Minibinder design against an archaeal nicotinamide-nucleotide adenylyltransferase

Target sequence: MKKTGDDILKKVGLYVGRFQPFHLGHLFAVKYALKRVDELIIVIGSSQKSHEPRHPFTTGERITMIVRSLEEEKIPRSSYLIVPVPDTEVHPTWVSLVEFMCPKFNIVFSNDPLTIRLMEESGYKVIQVPLKNREFLSGTEIRRRILKDLDWQSYVPAAVRDFIMEIDGCERIKVISKNND

Starting binder: DLVEELLEEIMSLSDDDDEDAEFFKEFMEVIMREAENQNNEGAEKVIVFMAEDYLEFLKEKKEEEQ

The predicted pose of the binder on its target:
Amino acid sequence: MKKTGDDILKKVGLYVGRFQPFHLGHLFAVKYALKRVDELIIVIGSSQKSHEPRHPFTTGERITMIVRSLEEEKIPRSSYLIVPVPDTEVHPTWVSLVEFMCPKFNIVFSNDPLTIRLMEESGYKVIQVPLKNREFLSGTEIRRRILKDLDWQSYVPAAVRDFIMEIDGCERIKVISKNND
Amino acid sequence: DLVEELLEEIMSLSDDDDEDAEFFKEFMEVIMREAENQNNEGAEKVIVFMAEDYLEFLKEKKEEEQ
């Protein structure tokens, strides 16, 4: 029985997103996962990308958004770890890269079909978060609203809104979008 | 109103002691309270979107159980 010497009762979850930017759907997922685990590994996917239309923010900026949002929510810093993970050339090797870069984890939280399939094929239990962030609460829609000068601020935690304004992130998105038309 | 109707439908499709539905309701209520305190009318649309998303998740889960 694996209950002595090691804390085998400690549950460690994993939650993956690009967080471009971190939004209310992501915040819900993090809080949902933390109700079910003792610690949460938050993986920032595509960590090598920034300053592109689909990936405007750097990994450090995305980390800042997450940390400040969770601080705002009074979530202890000791309850989560943020791990940047770059893309791989072949999707099936991505789980191995996650396992290499992350501490051991037991449970995966995801609604992304590719992530679910890859993790299940690798033997992990995957729990679907009961918000799929479809259509209206997504990074794509938030970036579109920024480009169109529509309300995007209501879609993100206050800390994210404030940080994006602090770094002039809306202008960055507009400039990047123009250069890539 | 619409948000209350959506939350009632979510609870009606959930078991009596469904901890996930109660957690979602509490999450929505915090967002609603904050929006009202700041007079943020834009937040209602986001709340509706999240509630509709959750409701669709529940309907899909029920279909999978058949």

All structures and effects described here are computed by modelling the complex, and none has been measured.

The first candidate carries Phe57Tyr, in the binder's third helix, where the phenylalanine rests against target Pro130. Predicted binding is essentially unchanged, and the starting design remains the baseline. Tyrosine keeps the proline contact, so its hydroxyl appears to add little.

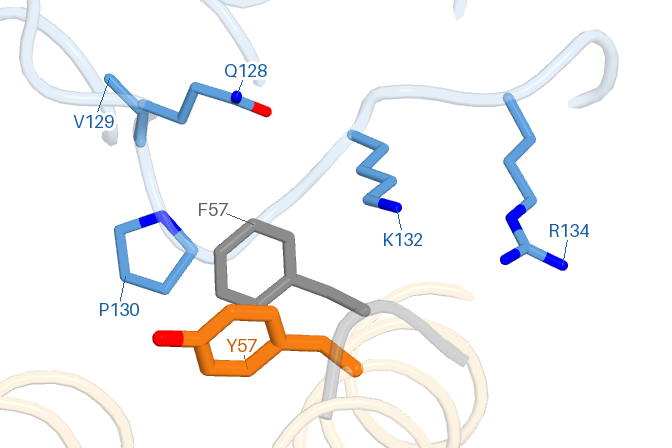
Phe57Tyr near target Pro130 and Lys132, with the old side chain gray, the new one orange and target residues blue. Dashes in these pictures mark polar contacts in a single prediction; the text counts only contacts that most of the models share.

Next come Phe23Tyr and Asp53Leu. Phe23, in the second helix, lies against target Phe28, Lys31, Tyr32 and Lys35. Asp53, in the third, touches target Leu131, hydrogen-bonds to the backbone of Lys132 and Asn133, and forms a salt bridge with Arg134. The pair is predicted to diminish binding sharply, and no reliable complex emerges. Leucine cannot make those polar contacts, though the added hydroxyl at 23 could also be responsible.

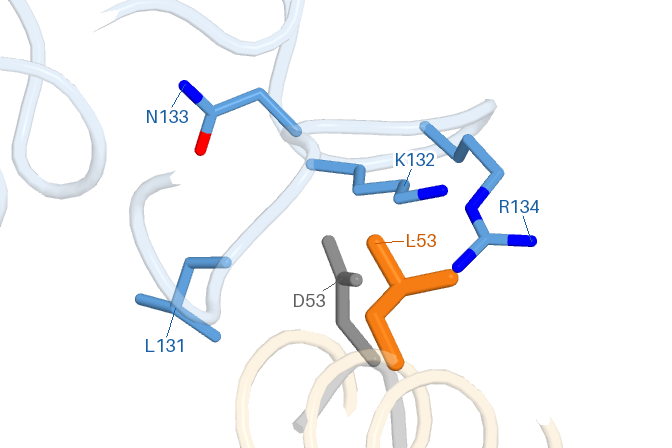
Asp53Leu overlaid on the earlier pose, beside target Leu131 through Arg134.

Ile47Leu and Leu58Val alter two third-helix residues with no lasting target contact. Together they are predicted to boost binding, and both enter the baseline. Neither new side chain engages the target, and binder Asp53 and Glu56 lose their salt bridges to target Arg134. The contacts do not explain the gain, which may come from packing within the binder.

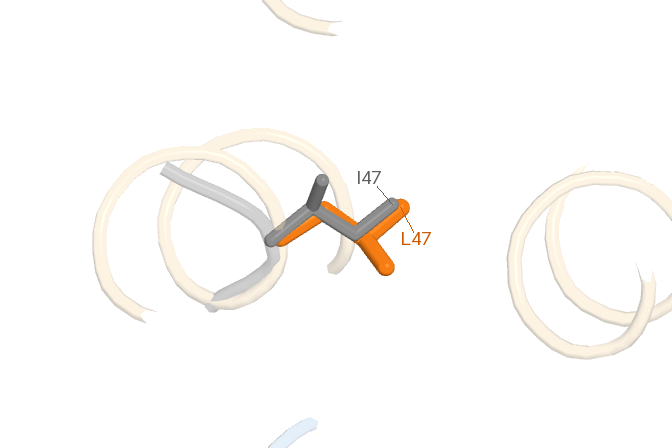
Ile47Leu, with no target residue near enough to draw.

Another candidate combines Asp20Glu, Val46Ile and Glu60Asp. Asp20 touches target Tyr32 and pairs with Arg36, Val46 sits against target Ser154 and Tyr155, and Glu60 pairs with target Lys132. The set is predicted to diminish binding greatly. Both salt bridges survive, and Glu20 hydrogen-bonds to Tyr32, but Ile46 trades Ser154 for target Leu137. A tight fit at 46 is one possible cause.

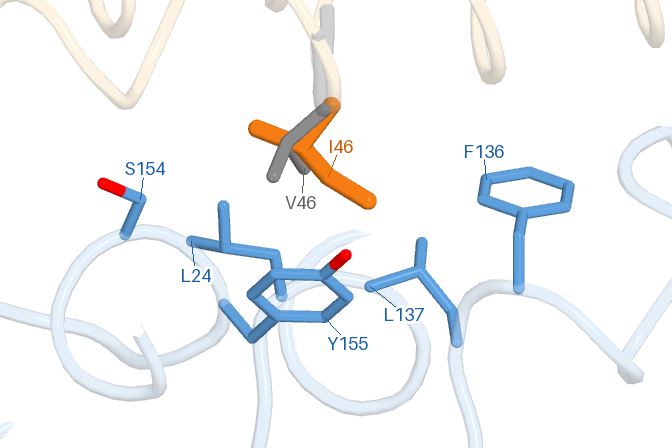
Val46Ile among target Leu137, Ser154 and Tyr155.

Val46Phe and Phe57Lys replace the residues lying on target Ser154 and Tyr155 and on target Pro130, respectively. These mutations are predicted to diminish binding severely, leaving the model without a dependable pose. A ring may be too large for the valine's space, but the lysine's share of the loss is unknown.

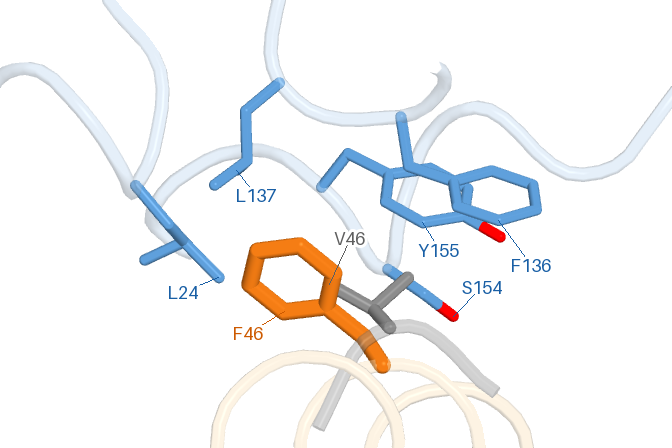
Val46Phe with target Leu24, Ser154 and Tyr155.

Val30Asp puts a charge on the second helix, where the valine has no consistent target contact. It is predicted to boost binding and joins the baseline. The aspartate makes no steady contact either, but binder Glu34 no longer sits close to target Glu73. A small adjustment that eases this repulsion may account for the gain.

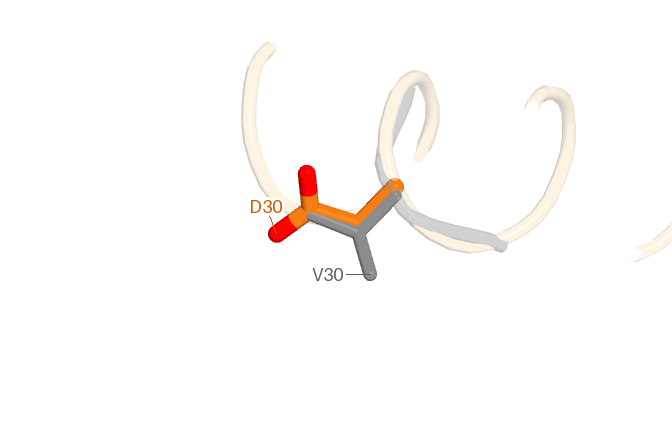
Val30Asp, with no target residue within drawing range.

Phe24Tyr and Phe49Tyr add hydroxyls to two binder rings, the first touching target Phe28 and Leu131, the second target Phe136. The change is predicted to diminish binding, so it is dropped. Tyr49 keeps Phe136 and reaches target Asn133, while Tyr24 loses Leu131. A hydroxyl may suit that hydrophobic patch poorly, although neither mutation is tested alone.

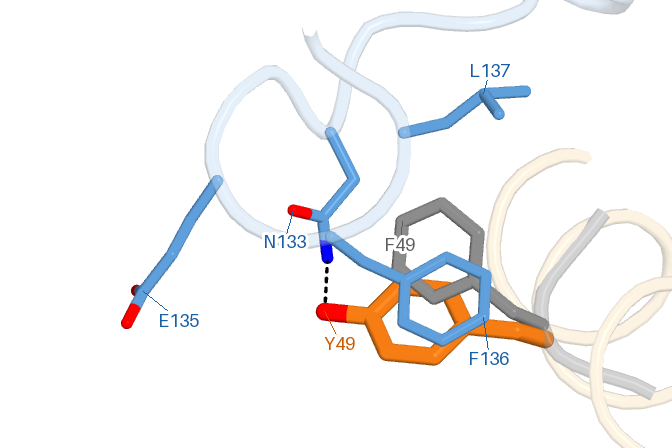
Phe49Tyr beside target Asn133 and Phe136.

The next candidate has Glu19Asn, Val46Phe and Phe49Tyr. Glu19 only grazes target Lys35, Val46 meets target Ser154 and Tyr155, and Phe49 meets target Phe136. In combination they are predicted to diminish binding substantially. Asn19 and Tyr49 keep the old contacts, while Phe46 extends to target Leu24, which binder Met50 stops touching. Crowding at 46 is again a plausible contributor.

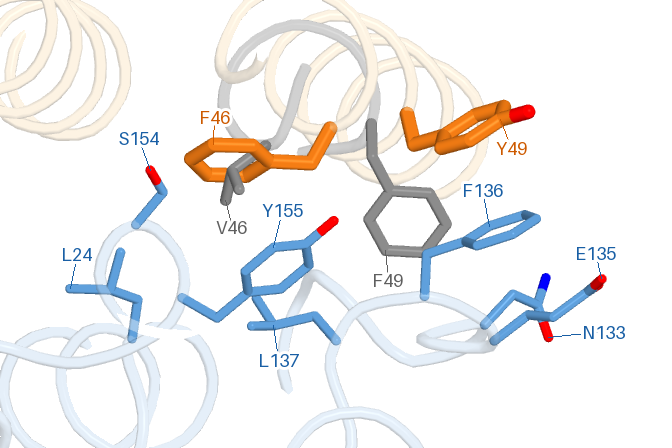
Val46Phe and Phe49Tyr with target Leu24, Phe136 and Tyr155.

Glu19Lys, Lys45Ala and Phe49Leu come together. Originally, Glu19 brushes target Lys35, Lys45 lies near the like-charged target Arg145, and Phe49 rests on target Phe136. This trio is predicted to diminish binding and is set aside. Leu49 still meets Phe136, and the other two make no stable contact. Removing one repulsion is evidently not enough, perhaps because Lys19 brings positive charge toward Lys35.

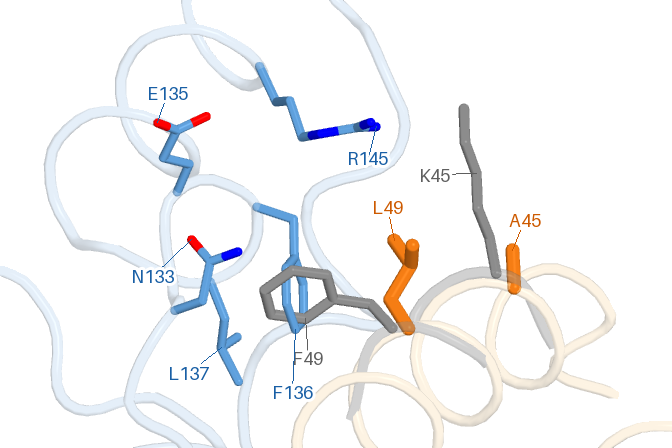
Phe49Leu and Lys45Ala near target Phe136 and Arg145.

Phe49Gln alone puts a polar side chain in place of the ring on target Phe136. Binding is predicted to hold steady, and the baseline stands. Glutamine lies against the same target residue, suggesting that this contact does not need an aromatic partner.

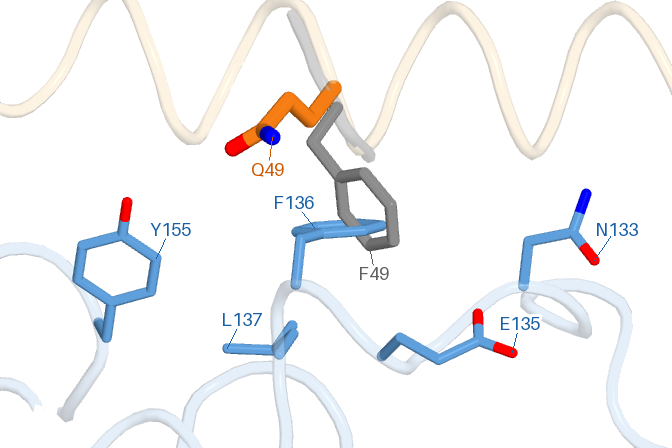
Phe49Gln next to target Phe136.

Ala43Asp, Val46Asn and Met50Ala run along one face of the third helix. Ala43 skims target Ser154, Val46 contacts Ser154 and Tyr155, and Met50 reaches target Leu24, Leu131 and Leu137. The three are predicted to diminish binding heavily, and the binder shifts position. Asp43 bonds to target Arg145 and Tyr155, Asn46 and Ala50 settle on target Phe136, and binder Phe27 leaves target Leu27 and Lys31. The new polar bonds apparently cannot replace the lost hydrophobic packing.

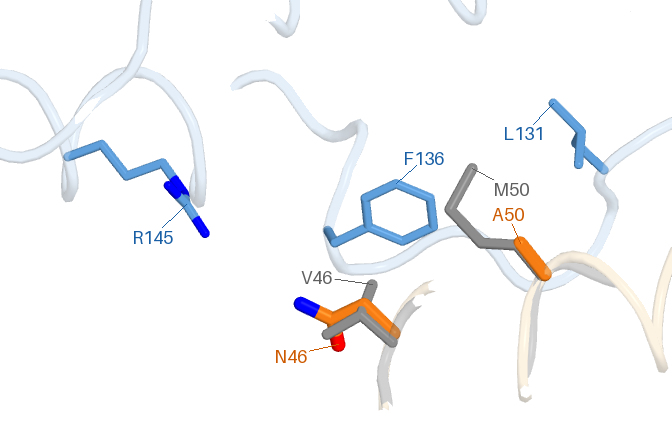
Met50Ala and Val46Asn near target Leu131, Phe136 and Arg145, with the old binder overlaid on the new pose.

Lys45Val and Met50Phe change the lysine near target Arg145 and the methionine among target Leu24, Leu131 and Leu137. They are predicted to diminish binding. Val45 just reaches target Tyr155, and Phe50 keeps the leucines while adding target Gly25. Binder Asp30 gains a salt bridge to target Lys31, but binder Ile31 loses Leu24. The rigid ring may fit less comfortably than flexible methionine.

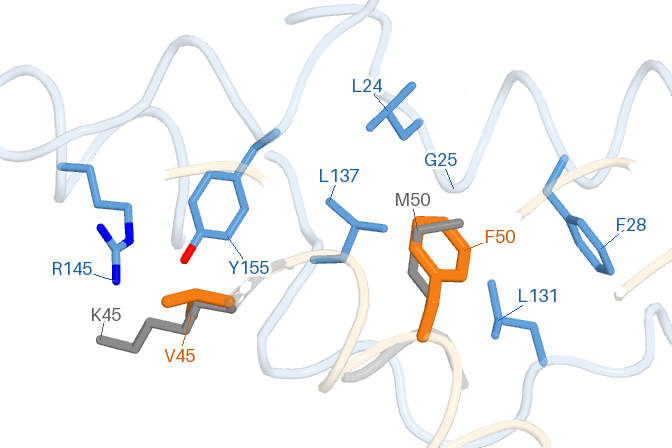
Met50Phe and Lys45Val with target Leu24, Gly25, Leu137 and Tyr155.

Ala43Trp enlarges a residue that scarcely meets target Ser154. The mutation is predicted to diminish binding. Tryptophan lies against target Leu24 and Ser154, and its backbone hydrogen-bonds to the serine, but binder Ile31 and Met50 both lose Leu24. Its bulk probably displaces existing packing.

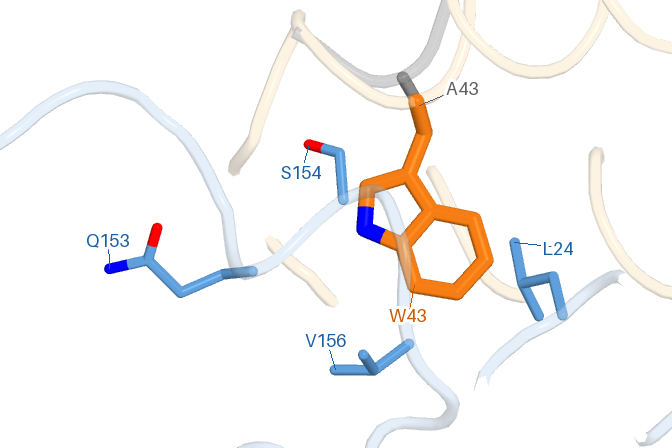
Ala43Trp beside target Leu24 and Ser154.

Asp53Asn neutralizes the residue that now touches target Leu131 and Asn133 and hydrogen-bonds to the backbone of Lys132 and Asn133. On its own, it is predicted to diminish binding and is not kept. Asparagine retains only the touch on Asn133. In this setting, a carboxylate seems the better partner for the loop's backbone.

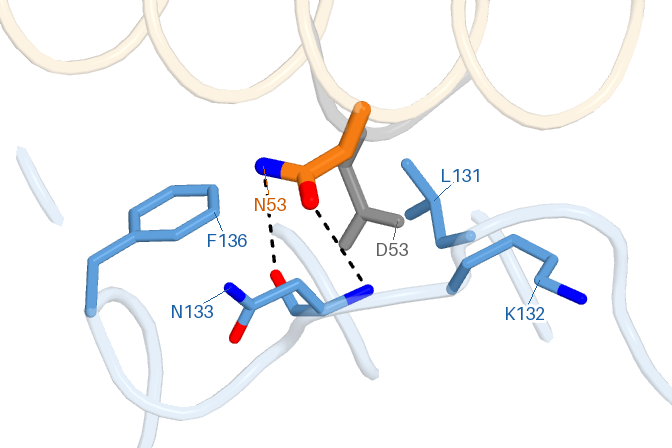
Asp53Asn against target Leu131, Lys132 and Asn133.

Lys45Ile and Phe49Arg replace the residues beside target Arg145 and Phe136, respectively. The pair is predicted to leave binding about level, and the baseline stays. Ile45 has no regular contact, while Arg49 lies on Phe136. As with glutamine, a long polar side chain appears able to cover that ring.

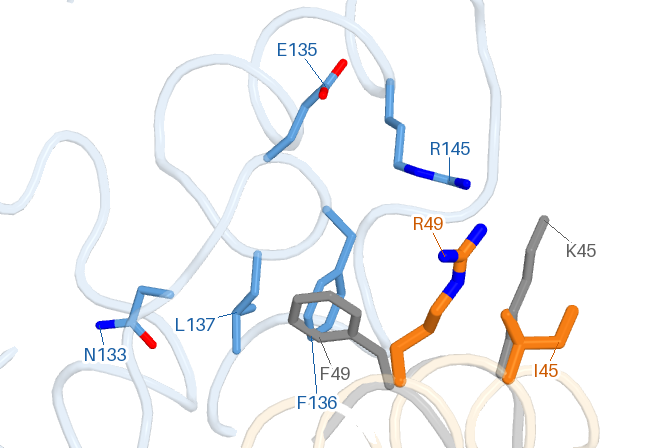
Phe49Arg and Lys45Ile near target Phe136 and Arg145.

Phe27Lys, Lys45Ala and Phe57Leu make up another candidate. Phe27 nestles against target Leu27, Phe28 and Lys31, Lys45 is near target Arg145, and Phe57 covers target Pro130. The combination is predicted to diminish binding drastically, with no trustworthy placement of the binder. Lys27 is the likeliest cause, since it brings a charge to a hydrophobic patch beside another lysine, but its effect is not isolated.

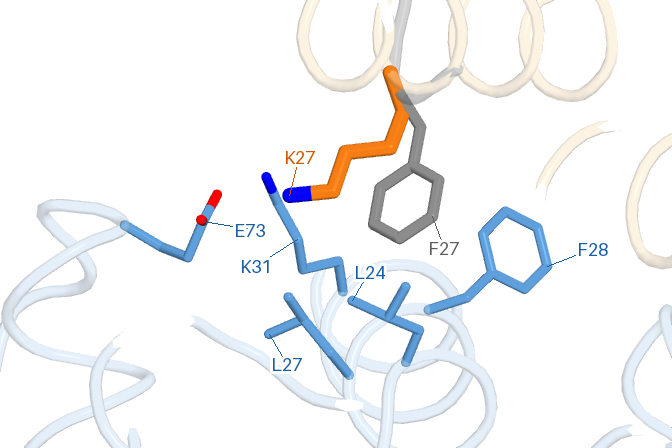
Phe27Lys overlaid on the earlier pose, near target Leu27, Phe28 and Lys31.

Arg33Ala, Asp53Asn and Phe57Gln are tried together. Arg33, in the second helix, has no persistent contact, Asp53 holds the target loop from Leu131 to Asn133, and Phe57 rests on target Pro130. They are predicted to boost binding, and all three join the baseline. Ala33 stays clear of the target. Gln57 hydrogen-bonds to the backbone of Pro130 and Lys132, while Asn53 bonds to the Lys132 backbone and lies against target Arg134 and Phe136. Binder Met50 loses target Leu24 and Leu131, and Glu60 loses its salt bridge. Since Asn53 alone was unfavorable, the gain probably depends on its companions, perhaps through the two amides sharing the loop.

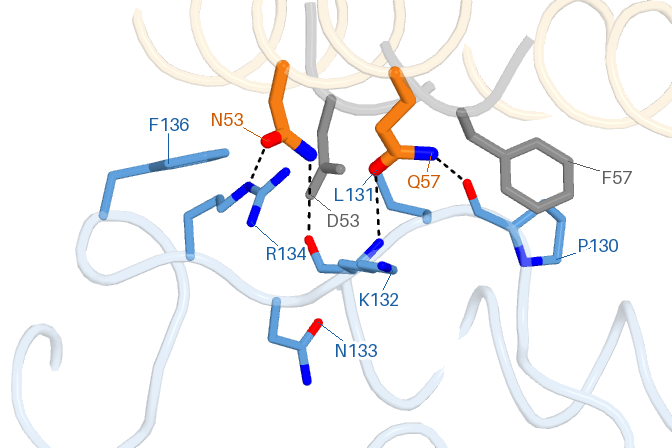
Asp53Asn and Phe57Gln along target Pro130, Lys132, Arg134 and Phe136.

Glu34Lys reverses the charge of a second-helix residue that currently has no steady target contact. Predicted binding hardly differs, and the baseline is retained. Lys34 forms a salt bridge with target Glu73, but binder Asp30 now sits near that same acid, and binder Gln38 loses a hydrogen bond to target Arg161. These effects may cancel.

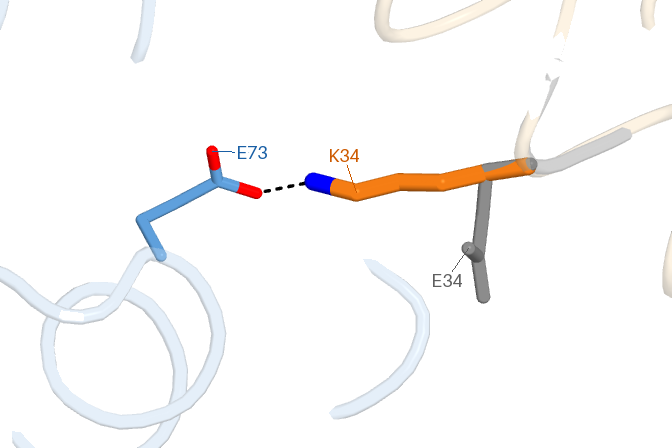
Glu34Lys with target Glu73.

The best design carries Val30Asp, Arg33Ala, Ile47Leu, Asp53Asn, Phe57Gln and Leu58Val. It has a confidently modelled interface and is predicted to bind far better than the starting binder.

Final binder: DLVEELLEEIMSLSDDDDEDAEFFKEFMEDIMAEAENQNNEGAEKVLVFMAENYLEQVKEKKEEEQ

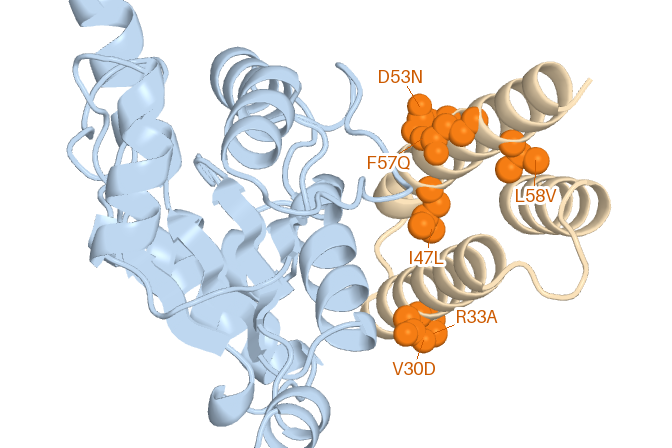
The final complex, with the target pale blue, the binder pale orange and the mutated side chains as orange spheres.

The predictions favor keeping binder Phe23, Phe24 and Phe27 around target Phe28, with Asp20 meeting target Tyr32 and Arg36 alongside. Near target Leu24, Leu137, Ser154 and Tyr155, they favor modest hydrophobic side chains: Ile31, Ala43, Val46 and Met50 on the binder. Every candidate that altered the three phenylalanines or positions 43, 46 or 50 fared worse, though most carried several mutations. Extra bulk or polarity is best avoided at these sites.

Along the target loop from Pro130 to Phe136, the models favor side chains that hydrogen-bond to the backbone, with binder Asn53 and Gln57 introduced alongside Ala33, and Tyr54 resting on the proline. Position 49 tolerates glutamine or arginine against target Phe136. Added salt bridges bring no predicted gain in the candidates that form them, whereas changes away from direct contact, at binder position 30 and at 47 and 58 together, do.